# Nanobody design against a DUF3168 domain-containing protein

The target is a DUF3168 domain-containing protein from Bacillaceae.

Target sequence: MMNLLKYLFTLLSQAQKPVYFEQAPEKDSITLAPPKFPYIVFKLPDSLNVENDRQDYSLIIDIWDNRTDTTALENLTSQVDKLLYRLRVTDMNQFLMFERENRLMIPDEDTSIKRRQLQYTVKQYER

Starting nanobody, numbered sequentially along the chain: QVQLQESGGGLVQPGGSLRLSCAASGTDFSDDPIGWYRQAPGKERELVASIMHGGALAYAESVEGRFTISRDNVKNTLYLQMNSLKPEDTAMYYCRDTDSNSWGQGTQVTVSS

All structures and outcomes here are computed predictions, and none was measured in a lab.

## 1. L57→I

Replacing the binder's CDR2 residue L57 with isoleucine gave a predicted loss. Neither the starting design nor this variant settled into a reliable pose, so no contacts explain the difference. L57 stayed.

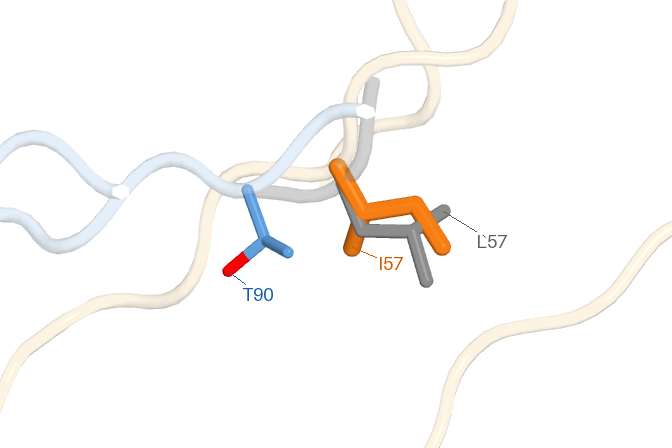
L57→I near target T90, with the old side chain in gray, the new one in orange and target residues in blue. Only one of the repeated predictions is pictured each time, with dashes for its possible hydrogen bonds; the description keeps to bonds found in a majority of the models.

## 2. A56→I

A56→I, also in CDR2, was computed to be unfavorable. The binder's placement remained uncertain, leaving the cause unknown. The starting design remained the parent sequence.

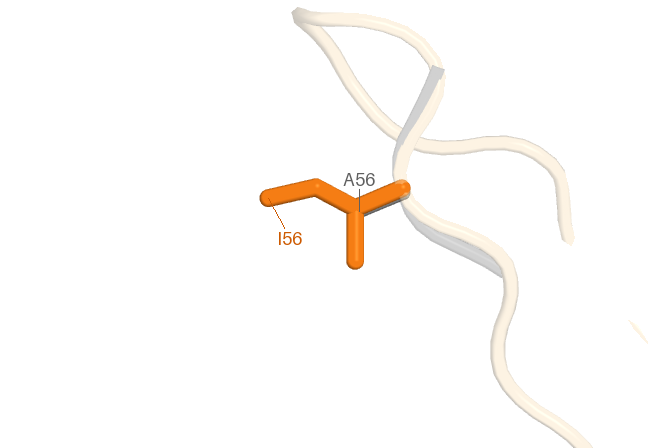
A56→I, with the old binder overlaid on the new pose and no target residue close enough to draw.

## 3. G55→D

The CDR2 replacement G55→D brought a predicted gain. The binder now had a defined pose, although D55 itself made no consistent contact with the target. Aspartate allows fewer backbone conformations than glycine, so it may have helped by shaping the loop. D55 entered the parent sequence.

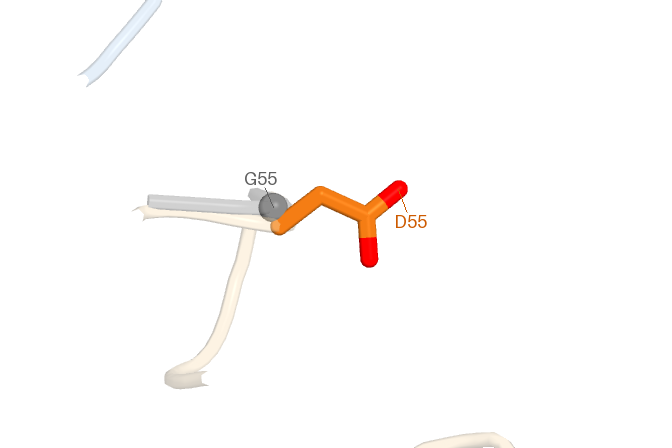
G55→D, with no target residue near enough to show.

## 4. A58→Q

A58→Q in CDR2 caused a large predicted loss. The alanine had rested against L87 on a target strand, and with glutamine the pose became unreliable. A long polar side chain probably fitted poorly where a methyl group had met a leucine. A58 was retained.

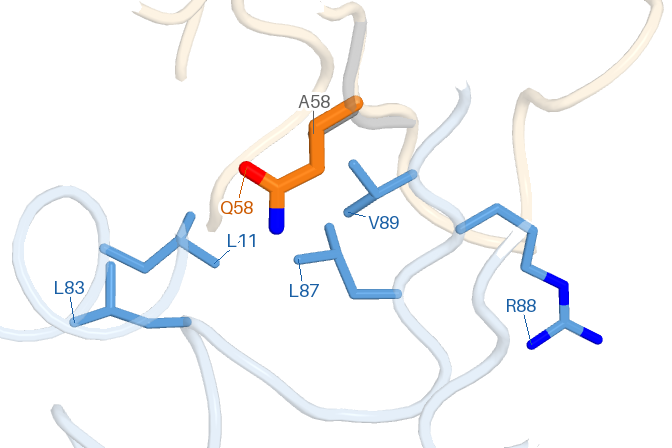
A58→Q overlaid on the parent pose, with target L11, L83, L87, R88 and V89.

## 5. Y59→E

Y59→E, at the next CDR2 position, was computed to be strongly unfavorable. The backbone of Y59 had hydrogen-bonded to the backbone of target R88, and the variant had no dependable pose. Glutamate has the same backbone groups, so that bond alone does not explain the result. Tyrosine, which favors strands, may have supported the local structure. It was kept.

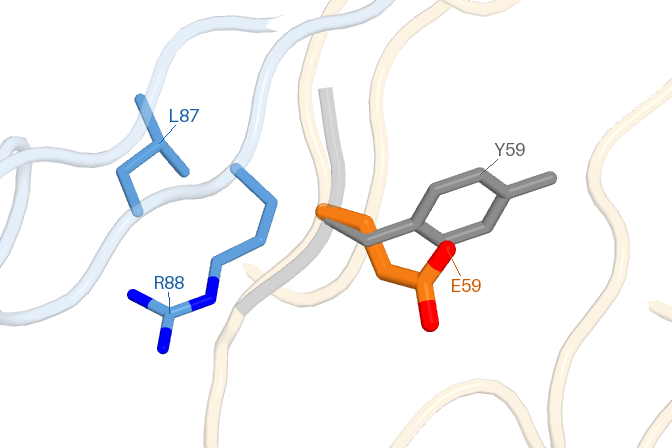
Y59→E overlaid on the parent pose, beside target L87 and R88.

## 6. M52→I

A predicted gain followed M52→I in CDR2. Methionine had touched target Y7, T10 and L11 on a helix and V89 on the strand, while isoleucine kept only the helix contacts. Elsewhere, binder P33 met target Q14, binder E44 formed a salt bridge with target K82, and binder H53 hydrogen-bonded to the backbone of target K6. Binder T98 lost its hydrogen bond to Q14.

The shorter, stiffer hydrophobic side chain may have seated the binder better against the helix. I52 was carried forward.

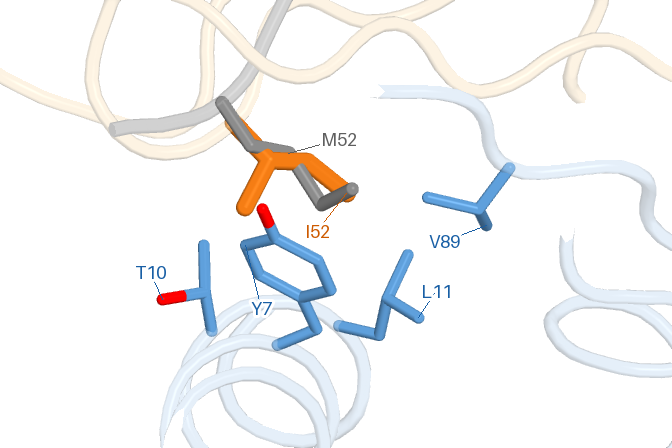
M52→I among target Y7, T10, L11 and V89.

## 7. N101→L

In CDR3, N101→L produced a predicted loss. Asparagine had lain against Q16 in a target loop, which leucine only grazed. Binder R96 traded a hydrogen bond with the backbone of target Q14 for one with Q16, and binder T98 stopped packing against Q14. This polar edge seemed better suited to an amide than to a hydrocarbon, and N101 stayed.

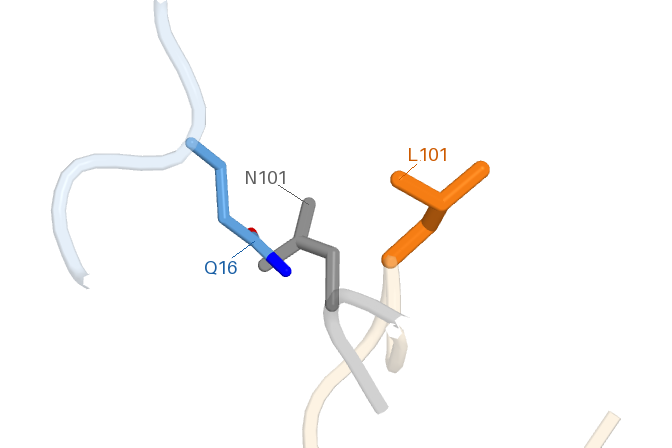
N101→L near target Q16, with the old binder overlaid on the new pose.

## 8. P33→E

The CDR1 replacement P33→E was computed to be highly unfavorable. Proline had packed against target T10 and Q14, whereas glutamate left the binder without a convincing pose. Pressing a carboxylate against this uncharged stretch of helix may have cost too much lost hydration. The parent sequence was unchanged.

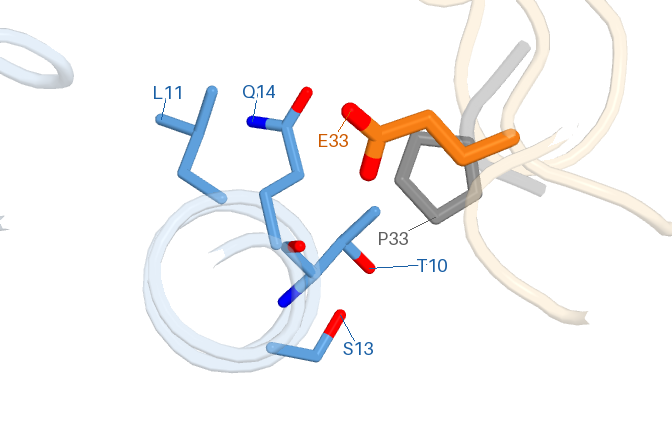
P33→E overlaid on the parent pose, with target T10, L11, S13 and Q14.

## 9. D28→T + P33→F

Together, the CDR1 replacements D28→T + P33→F gave a large predicted gain. Position 28 had no lasting target contact before or after. F33 lay against target T10 and Q14 as proline had, and binder A58 gained contact with target V89. The hydrogen bonds from binder Y37 to Q14 and from binder H53 to the K6 backbone disappeared, as did the salt bridge between binder E44 and target K82.

A broad nonpolar ring covering the helix is a plausible explanation, but neither replacement was tested alone. Both joined the parent sequence.

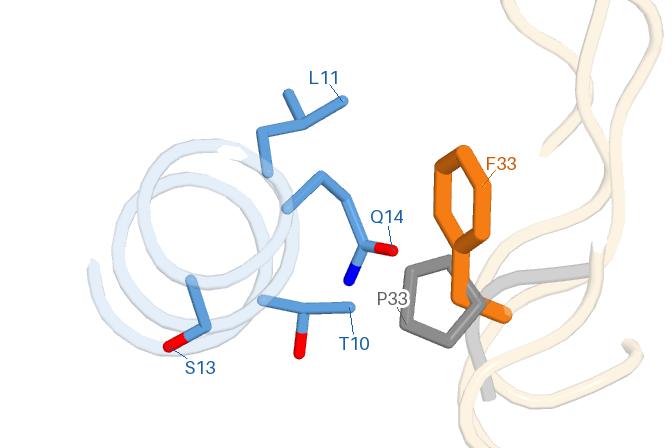
P33→F facing target T10, L11, S13 and Q14.

## 10. F29→L + H53→L + D99→G

F29→L + H53→L + D99→G, one in each CDR, was computed to be favorable. Positions 29 and 99 made no regular target contact in either form. H53 had touched target K6 and T10 and hydrogen-bonded to T10, while L53 packed against K6 and Y7. Binder D55 gained a hydrogen bond to Y7, though it also came near the like-charged target D91. Binder T98 regained its hydrogen bond to Q14, and binder L47 lost contact with target L83.

Leucine plausibly suited the tyrosine ring and the hydrocarbon stem of the lysine, but the credit cannot be divided. All three replacements were kept.

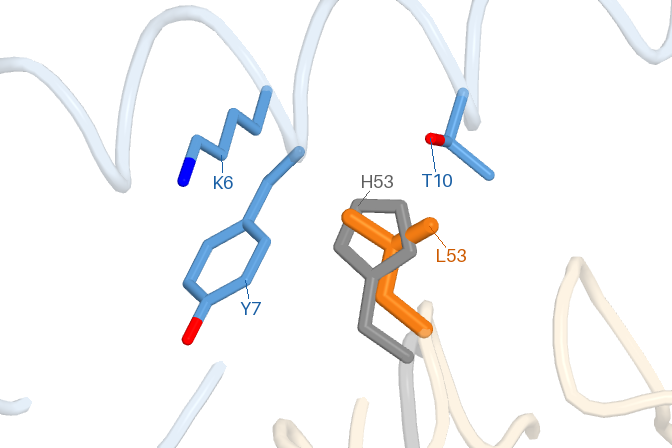
H53→L beside target K6, Y7 and T10.

## 11. I52→V + A58→S + T98→V

A large predicted loss came with I52→V + A58→S in CDR2 plus T98→V in CDR3. No trustworthy pose remained. In the parent sequence, I52 had packed against target Y7, T10 and L11, A58 against L87 and V89, and T98 had hydrogen-bonded to Q14.

Valine shortened the side chain at 52, serine put a hydroxyl beside hydrophobic residues, and valine at 98 removed a hydrogen-bonding group. Any of these could have contributed, and none was adopted.

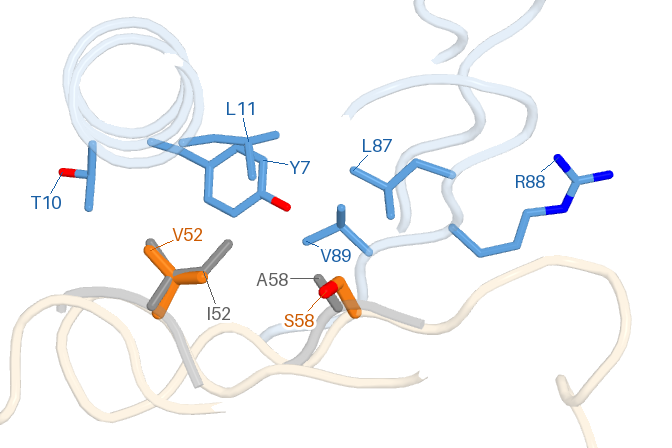
A58→S and I52→V with target Y7, T10, L11, L87, R88 and V89.

## 12. D32→N + D55→P

D32→N in CDR1 with D55→P in CDR2 was computed to be strongly unfavorable. D32 had only brushed target T10, while D55 had hydrogen-bonded to Y7. The variant could not be placed reliably. Proline cannot make that side-chain bond and may have distorted the loop, although an effect of N32 cannot be excluded. Both aspartates stayed.

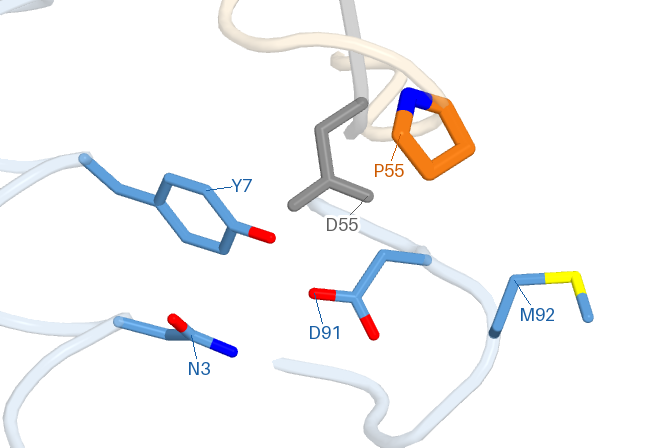
D55→P near target N3, Y7, D91 and M92.

## 13. A56→T

A56→T in CDR2 led to a large predicted loss. Alanine had simply packed against target Y7. Threonine kept that contact, added a hydrogen bond to Y7 and touched target D91. Meanwhile, binder D55 lost its own bond to Y7 and was no longer close to D91.

Neither the new bond nor the separation of like charges made up for the change. Since isoleucine had also done worse here, a branched side chain may crowd this position. A56 was retained.

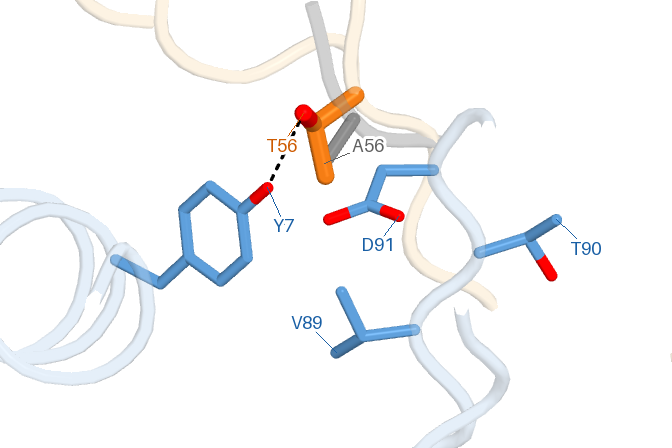
A56→T with target Y7, V89, T90 and D91.

## 14. I34→V + T98→G

I34→V in CDR1 plus T98→G in CDR3 was computed to be roughly neutral. Position 34 had no persistent target contact either way. Glycine gave up threonine's hydrogen bond and most of its packing with target Q14, but binder R96 formed a hydrogen bond to Q14, perhaps compensating. The parent sequence stayed as it was.

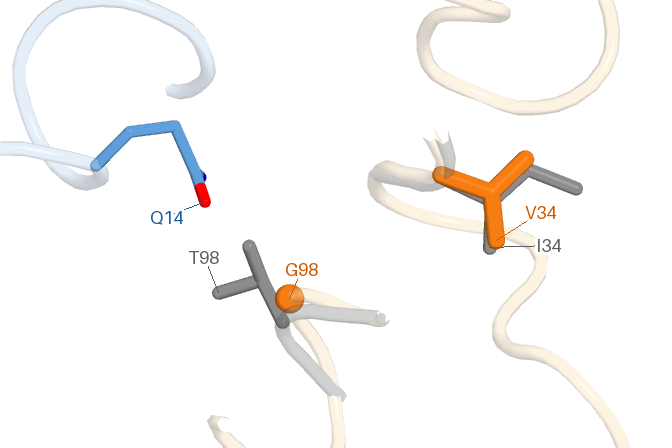
T98→G and I34→V, with target Q14.

## 15. F33→W + Y59→L + T98→V

F33→W + Y59→L + T98→V, spanning all three CDRs, gave a large predicted loss. W33 kept the contacts with target T10 and Q14 and reached L11, which binder I52 stopped touching. L59 preserved the backbone bond to target R88. V98 still packed against Q14 but no longer hydrogen-bonded to it, while binder Y37 gained such a bond. Binder D55 lost its bond to Y7 and moved away from D91.

The bulkier ring may have displaced CDR2, though the other replacements could also be responsible. None was kept.

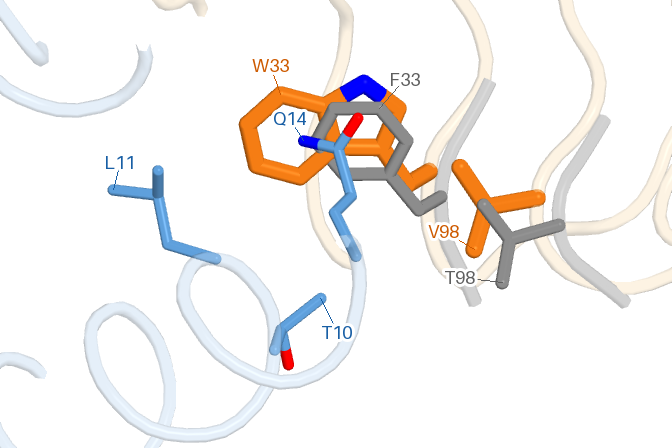
F33→W and T98→V beside target T10, L11 and Q14.

## 16. F33→Y + D55→I + L57→F

F33→Y in CDR1 with D55→I + L57→F in CDR2 was computed to be unfavorable. Like tryptophan, Y33 added target L11 to its contacts with T10 and Q14. I55 packed against target Y7 without a hydrogen bond, and F57 kept leucine's backbone bond to target T90. Binder A58 lost V89, and binder T98 lost its contacts with Q14.

These shifts suggest a poorer overall fit, with no single replacement identifiable as the cause. The variant was dropped.

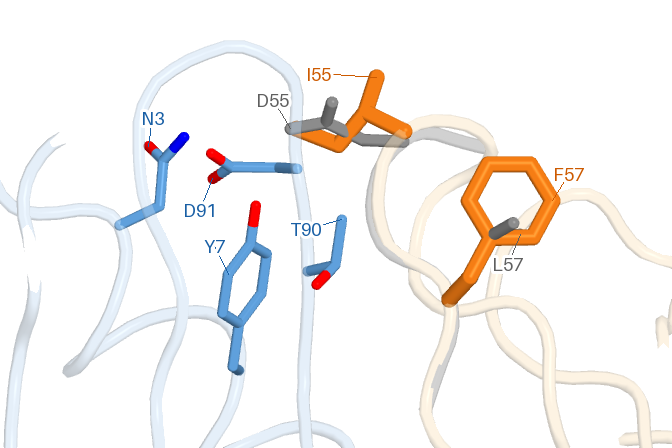
D55→I and L57→F near target N3, Y7, T90 and D91.

## What the predictions favor

The best design was variant 10, carrying D28→T + F29→L + P33→F + M52→I + H53→L + G55→D + D99→G. It had a confidently modelled interface and represented a large predicted gain over the start.

Final sequence: QVQLQESGGGLVQPGGSLRLSCAASGTTLSDDFIGWYRQAPGKERELVASIILGDALAYAESVEGRFTISRDNVKNTLYLQMNSLKPEDTAMYYCRDTGSNSWGQGTQVTVSS

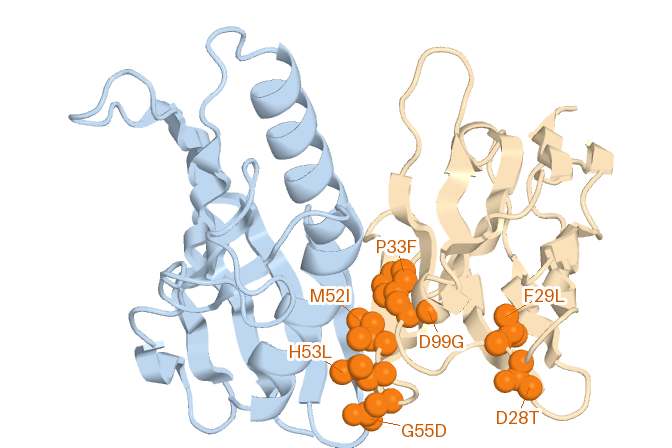
The final complex, with the target in pale blue, the binder in pale orange and side chains that differ from the start as orange spheres.

On the target helix from K6 to Q14, the predictions favor nonpolar cover: binder F33 over T10 and Q14, I52 against Y7, T10 and L11, and L53 against K6 and Y7. Of these, only I52 was tested alone. At Y7 they favor a small A56 beside a hydrogen-bonding D55, despite the nearby target D91. The partner for Q14 appears more flexible, with binder T98 or R96 able to supply a hydrogen bond.

Along the target strand, they favor backbone pairing of binder L57, Y59 and E61 with T90, R88 and R86, respectively, and a small nonpolar A58 against L87 and V89. The framework residue E61 formed modelled salt bridges with target R86 and R88, and E64 did so with R88. Acidic side chains therefore look suitable there, although neither was varied.

The predictions argue against glutamate at binder positions 33 and 59, branched residues at 56, glutamine at 58, leucine at 101 and, in the starting design, isoleucine at 57. Larger rings at 33, serine at 58 and proline at 55 are also suspect, but appeared only in combinations. Overall, they favor side chains that let the helix packing and strand pairing coexist over ones that add a contact at a neighbor's expense.